Designing an antibody Fv against a mycobacterial membrane protein

An aspartate beside a hydrophobic patch marks this largely helical site on the alanine and proline rich membrane protein of Mycobacteriaceae. All structures and binding outcomes described here are computed predictions, not measurements.

Target: MWTWWQARPPRYDEATQAAAADAACAAYTQVRAGVETNTHLAPPGGDSDVTGVLAVAANARVALTGGGQYLLDILDPATPPELAAPIRQFGTKLMQFGTAATAGAPDGDPGQQALKRDLDVLDATIDRLCH

Starting design: VH: QVQLVESGGGLVKPGGSLRLSCAASGFTFSDYYMNWVRQAPGKGLEWVGRIRNKANGYTTDHAAPVKGRFAISRDDSENTLYLQMNSLKTEDTAVYYCTTELGFGELFSPNGLYVWGQGTMVTVSS VL: DIQMTQSPSSLSASVGDRVTITCRAGQSILSLLNWYQQKPGKAPKLLIYAAILLESGVPSRFSGSGSGTDFTLTISSLQREDFATYYCQQKVSHTSFGGGTKVEIK

Backbone model:
Amino acid sequence: MWTWWQARPPRYDEATQAAAADAACAAYTQVRAGVETNTHLAPPGGDSDVTGVLAVAANARVALTGGGQYLLDILDPATPPELAAPIRQFGTKLMQFGTAATAGAPDGDPGQQALKRDLDVLDATIDRLCH
Amino acid sequence: QVQLVESGGGLVKPGGSLRLSCAASGFTFSDYYMNWVRQAPGKGLEWVGRIRNKANGYTTDHAAPVKGRFAISRDDSENTLYLQMNSLKTEDTAVYYCTTELGFGELFSPNGLYVWGQGTMVTVSS
Amino acid sequence: DIQMTQSPSSLSASVGDRVTITCRAGQSILSLLNWYQQKPGKAPKLLIYAAILLESGVPSRFSGSGSGTDFTLTISSLQREDFATYYCQQKVSHTSFGGGTKVEIK
Repeated sequence: MWTWWQARPPRYDEATQAAAADAACAAYTQVRAGVETNTHLAPPGGDSDVTGVLAVAANARVALTGGGQYLLDILDPATPPELAAPIRQFGTKLMQFGTAATAGAPDGDPGQQALKRDLDVLDATIDRLCH
Repeated sequence: QVQLVESGGGLVKPGGSLRLSCAASGFTFSDYYMNWVRQAPGKGLEWVGRIRNKANGYTTDHAAPVKGRFAISRDDSENTLYLQMNSLKTEDTAVYYCTTELGFGELFSPNGLYVWGQGTMVTVSS
Repeated sequence: DIQMTQSPSSLSASVGDRVTITCRAGQSILSLLNWYQQKPGKAPKLLIYAAILLESGVPSRFSGSGSGTDFTLTISSLQREDFATYYCQQKVSHTSFGGGTKVEIK
């Protein structure tokens, strides 16, 4: 019988939580890599390449919204809360950024700049927690 | 002007110790992860280790061949990176470079700062 | 650590040639790969990051491709200043470099 200080047992054992954390960190690494690549692409034919400009923009938006949704979908309930919370926030803000860009928000929009700053803070937090 | 300058290299006998310094200027040193990379004469580049910034707890990683023998530290107030090398072996003979690494938190506001010093030669010989 | 196998170890080429250098990772590194140029007596210079992204100030004749385990650096029309040694670097935990490719004038 557990003492009163043990009356609230962990929802998941340590091995299950560690596995969930590893999976969350691996998924974060994958989404982050896709966002880094696809938000820095240049159009193949330069700025006058209308189709290329649209393709680069579409790739960036897929990385943002699709990556954000993936992080929210793969987050196992056993993931330690201190890791799960910033990953969930990161995924949500990626989707907000991509959705606003798709709706026509320009790169200089104050809301978009605020999201970039928030995402960079979350990026640093998650790196610390995963390493 | 952004600059990294290594010093402290020299000739040392096997089993000896040496401390390298890397002086940084022209950027906010405390924001960056720092690395040591070495290159043996006529050979390729080999990563030695990394130290993270203050925001990430100054944690370090080392390559397997130097783990337990080399220690990386930094002094942000002096804009200086250090490499303490102990139990030196002849295979540690190389030019040692310090270099910046993009700190986390730069995914959407990239600094793009990839600075290398000019290197300092360490020769481990009887 | 992730082994990086770079090929060829050296090649000879003329100004104007198309040059292709390959790098293979022992396990998937996604797009977390850099390419560097090093001239004798000089520190390495970053050319490509995230496998395909050109660093600021790098000529457009340089390009990177690949993801996962197989990566390529291409120089579309070799210039006199491009004769150097090229290294790939994986940026997963405990980073490592390829063995290098020396590009020499024919």

HC and LC mark the binder's heavy and light chains, each numbered sequentially; unprefixed residues belong to the target. Initially, HC L107, HC F108 and HC S109 in CDR-H3 hydrogen-bond to that aspartate, D120. Each trial modifies the best design so far, called the reference.

1. What do HC N56D, HC F104I and HC F108I do together? Result: They are predicted to weaken binding greatly. HC F108 lay against V35, L64, L94, K116 and L119, and HC F104 against R32, D123 and D127. Smaller side chains may fit this arrangement poorly, but the variant has no reliable pose to confirm it.

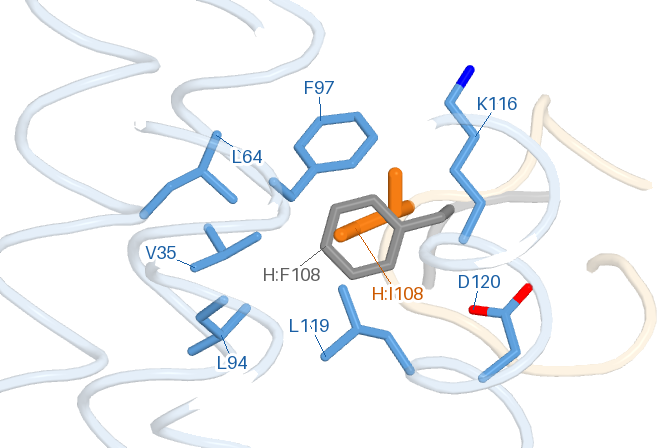
HC F108I near V35, L64 and L94, with the old side chain gray, the new one orange and target residues blue. The close-ups each come from a single predicted structure, whose polar contacts are dashed; a bond that most other predictions lack is treated as absent in the text.

2. How do HC A55L, HC F104M, HC E106A and HC S109D fare? Result: The predicted effect is negative. HC S109 hydrogen-bonded to D120, which an aspartate could instead repel. This remains an inference, since the variant cannot be placed with confidence.

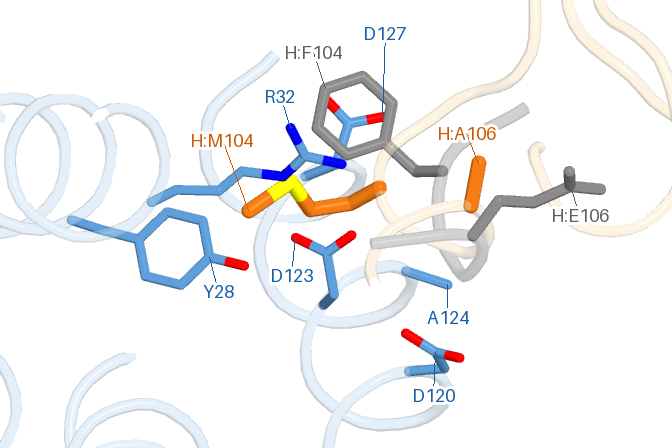
HC F104M and HC E106A, overlaid on the reference pose near R32, D120 and D123.

3. What follows from HC E106T with HC L107F? Result: The pair is expected to hurt. HC E106 only grazed the target, whereas HC L107 rested on R32, V35 and E36. A rigid ring might crowd that space, though no dependable structure emerges.

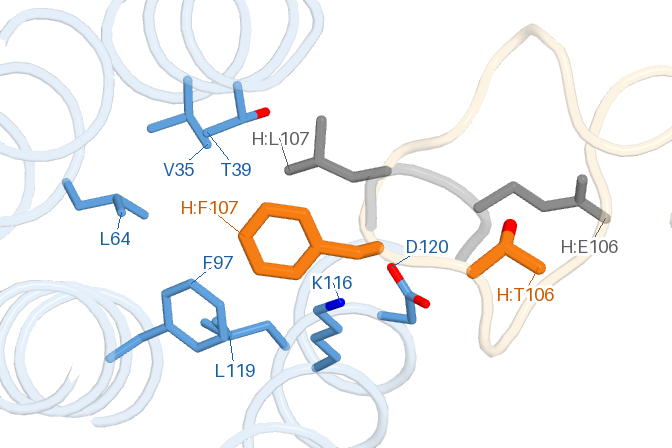
HC L107F and HC E106T near V35, T39 and D120.

4. What about HC Y33E, HC F104M and LC L32V? Result: This variant is predicted to bind worse. Its placement is uncertain, but glutamate would put negative charge where HC Y33 hydrogen-bonded to D127, and valine shortens the side chain that met A33.

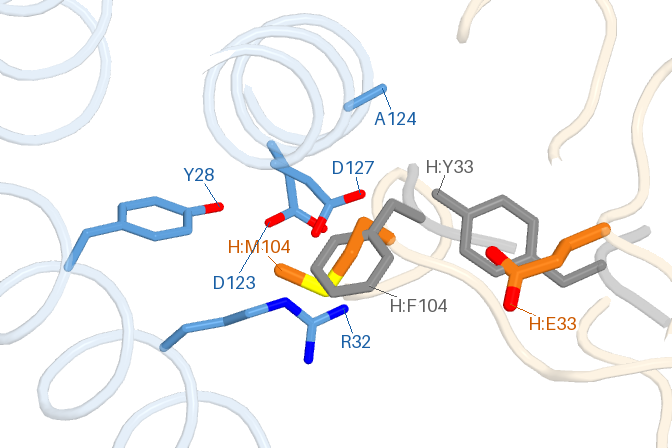
HC F104M and HC Y33E near R32, D123 and D127.

5. What happens with HC N111R and LC I52V? Result: They are predicted to strengthen binding, and the variant becomes the reference. Neither new residue holds a steady contact, and LC position 52 loses its packing against T37, so local contacts do not explain the gain. The pose shifts, however. HC Y33 switches its hydrogen bond from D127 to D120, HC N53 also bonds to D120, and HC F104 leaves D127 for the hydrophobic patch of V35, F90, L94 and L119.

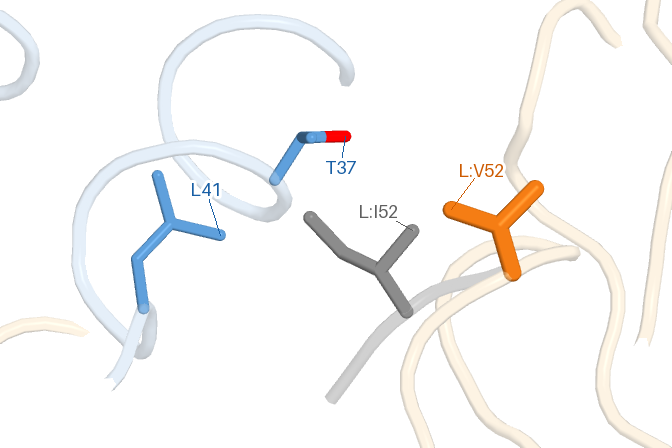
LC I52V near T37 and L41.

6. How do HC N56W, HC F104D and LC S93Q affect binding? Result: The predicted effect is strongly negative. No trustworthy pose remains. Aspartate would plausibly bury a charge in the patch that HC F104 occupied, while tryptophan may disrupt the hydrogen bond from HC N56, in CDR-H2, to D120.

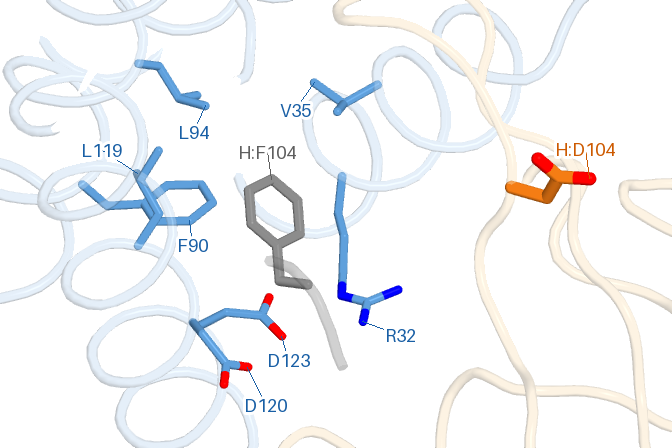
HC F104D, overlaid on the reference pose near F90, L94 and L119.

7. What comes of HC G103L and HC G112N in CDR-H3? Result: They are expected to hurt. The glycines hardly reached the target; now leucine contacts D120 and asparagine hydrogen-bonds to H40. Yet HC Y33 and HC N53 lose their bonds to D120, which may outweigh the additions.

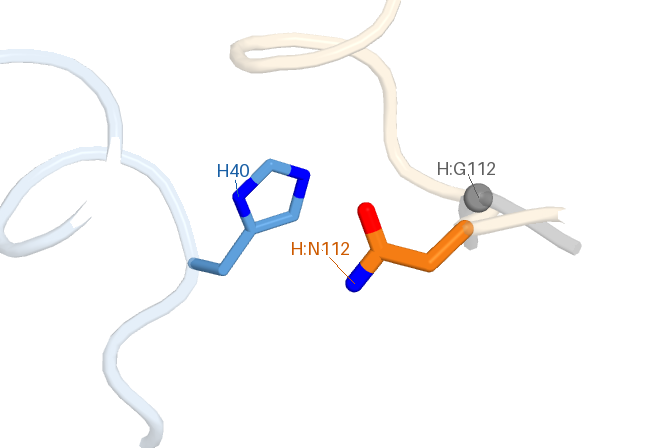
HC G112N beside H40.

8. How does a variant with HC N56Q, HC P110I, LC L30N and LC S31L compare? Result: It is predicted to bind far worse. In CDR-L1, LC L30 covered T29, Q30 and A33, and LC S31 hydrogen-bonded to T37. Swapping their nonpolar and polar characters could spoil both roles, but without a reliable pose the cause stays open.

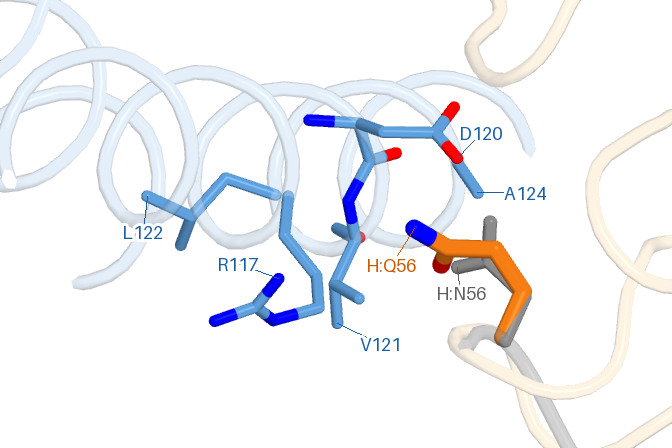
HC N56Q, overlaid on the reference pose near D120 and V121.

9. What is the effect of HC L107D, HC F108L, LC L30I and LC V52I? Result: The set is expected to help and is carried forward. The reason is unclear locally: HC D107 sits near the like-charged E36, and HC L108 keeps only F97 and K116 from the ring's broader footprint. LC I30 preserves the earlier packing, and the restored LC I52 skims T37. Gains elsewhere may compensate, as the HC G105 backbone bonds to D120, LC A50 meets E36 and LC L53 meets H40.

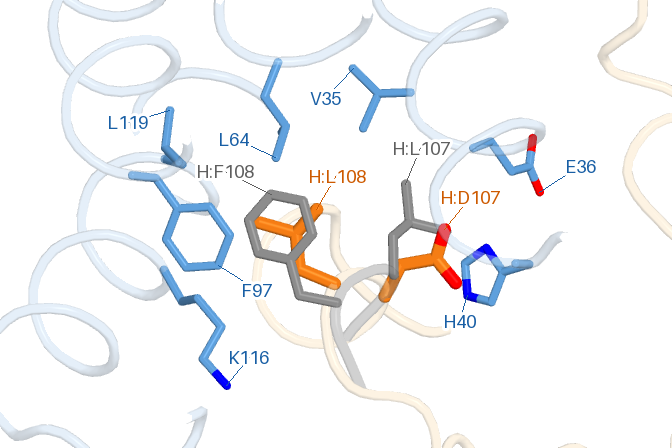
HC F108L and HC L107D near E36, H40, F97 and K116.

10. What do LC Y49N and LC K91D do? Result: They are predicted to weaken binding sharply. The framework residue LC Y49 leaned on H40, and LC K91 in CDR-L3 formed a salt bridge with E36. Reversing that charge probably turns attraction into repulsion, although the variant's pose is unresolved and neither substitution is tested alone.

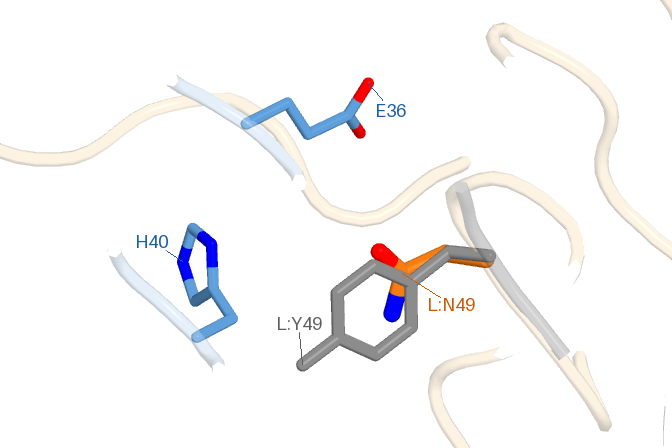
LC Y49N, overlaid on the reference pose near E36 and H40.

11. How do HC Y33K, HC N53R, HC N56S and HC D107E fare? Result: Their predicted effect is negative. HC R53 gains a salt bridge with D120, but the hydrogen bonds from HC Y33 and HC N56 disappear, and HC E107 remains close to E36. Added positive charge seems not to replace the neutral donors around D120.

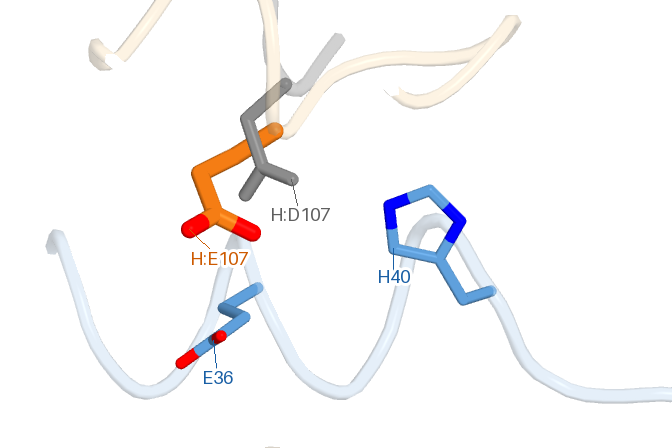
HC D107E near E36 and H40.

12. What follows from HC E101Q, LC S31N and LC S93R? Result: They are expected to hurt considerably. LC N31 gains a hydrogen bond to T37 and LC R93 another to H131, while HC position 101 still has no steady contact. The HC G105 backbone loses its bond to D120, but the contacts do not readily explain so large a drop.

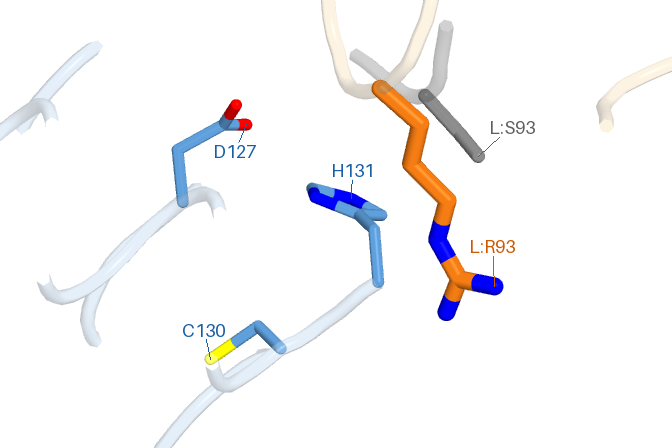
LC S93R near D127, C130 and H131.

13. What happens with HC F104I, HC E106Q and HC S109G? Result: The variant is predicted to bind better and becomes the reference. HC I104 gives up V35 and L94 but retains F90 and L119, and HC Q106 only brushes H40. HC G109 makes a backbone hydrogen bond to H40, while HC D107 gains a salt bridge with R32. Glycine's flexibility may let the loop settle differently. HC F104I also appeared in trial 1, with a different reference pose and companions, so context appears to matter.

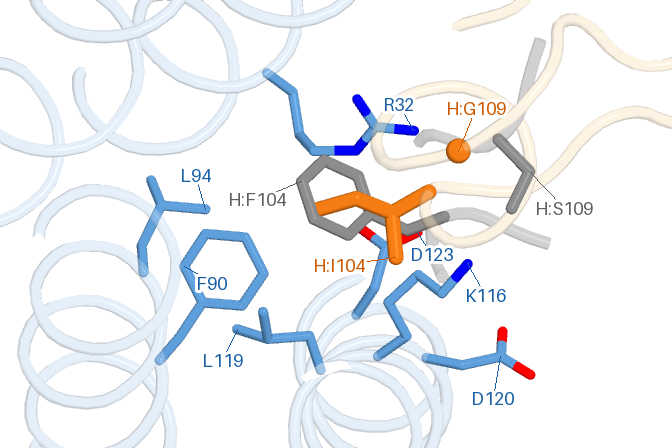
HC F104I and HC S109G near R32, F90, K116 and L119.

14. What about HC I104F with LC H94L? Result: Predicted binding is essentially unchanged, so the reference stays. The ring recovers V35 and L94, but the bond from HC N53 to D120 and the bridge from HC D107 to R32 are lost, perhaps cancelling the gain. LC position 94 makes no lasting contact either way.

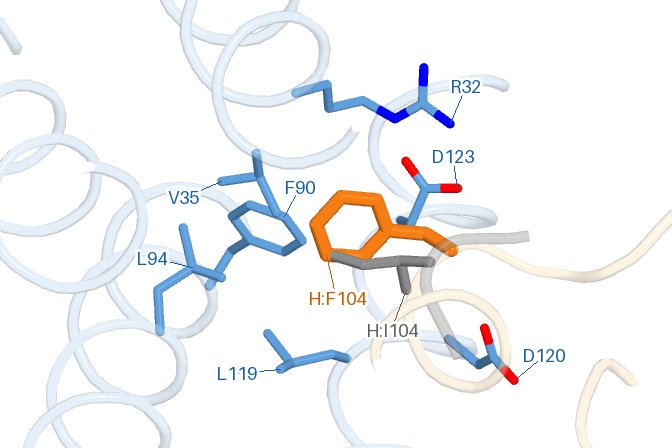
HC I104F near V35, F90 and L94.

15. What do LC S31N and LC S93R do without HC E101Q? Result: The predicted effect is strongly negative. As in trial 12, the larger side chains add hydrogen bonds to T37 and H131. The pair is therefore enough to cause a drop, though the contacts reveal neither why nor which member is responsible.

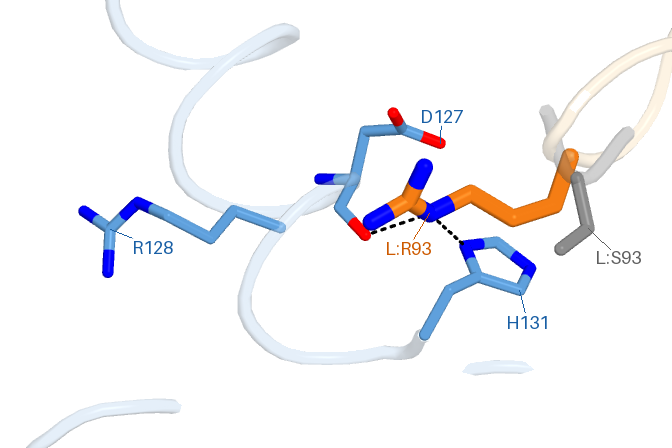
LC S93R near D127, R128 and H131.

16. How do HC N56L and HC G109D affect binding? Result: They are predicted to weaken it greatly. Leucine rests on D120, V121 and A124, but its side chain cannot donate asparagine's hydrogen bond. Aspartate loses glycine's backbone bond to H40. HC Y33 also releases D120 and HC R52 loses its salt bridge with D127, suggesting wider damage to the polar network.

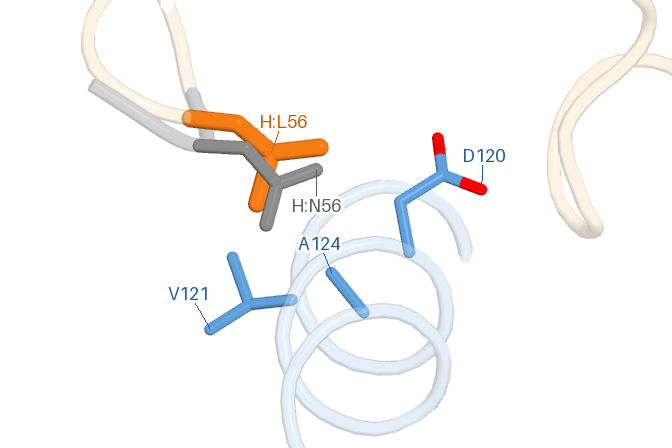
HC N56L near D120, V121 and A124.

The best design comes from trial 13 and is predicted to bind far better than the start, with a confidently modelled interface. It carries HC F104I, HC E106Q, HC L107D, HC F108L, HC S109G, HC N111R and LC L30I.

Final design: VH: QVQLVESGGGLVKPGGSLRLSCAASGFTFSDYYMNWVRQAPGKGLEWVGRIRNKANGYTTDHAAPVKGRFAISRDDSENTLYLQMNSLKTEDTAVYYCTTELGIGQDLGPRGLYVWGQGTMVTVSS VL: DIQMTQSPSSLSASVGDRVTITCRAGQSIISLLNWYQQKPGKAPKLLIYAAILLESGVPSRFSGSGSGTDFTLTISSLQREDFATYYCQQKVSHTSFGGGTKVEIK

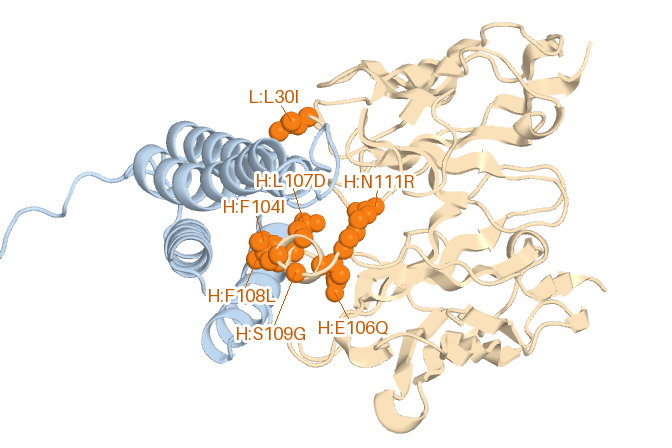
The final complex, with the target pale blue, the binder pale orange and side chains that differ from the start as orange spheres.

Because substitutions always come in groups, individual preferences are inferred. The predictions favor neutral hydrogen-bond donors around D120, supplied by HC Y33, HC N53 and HC N56. They favor isoleucine or phenylalanine at HC 104 against F90 and L119, leucine at HC 108 against L64 and F97, and a branched hydrophobic residue at LC 30. Glycine at HC 109 suits the backbone approach to H40. Complementary charges complete the site: HC R52 with D127, HC D107 with R32, and LC K91 with E36. The predictions disfavor designs with aspartate at HC 104, HC 109 or LC 91, the pairing of LC S31N with LC S93R, and new contacts gained at the expense of the donors around D120.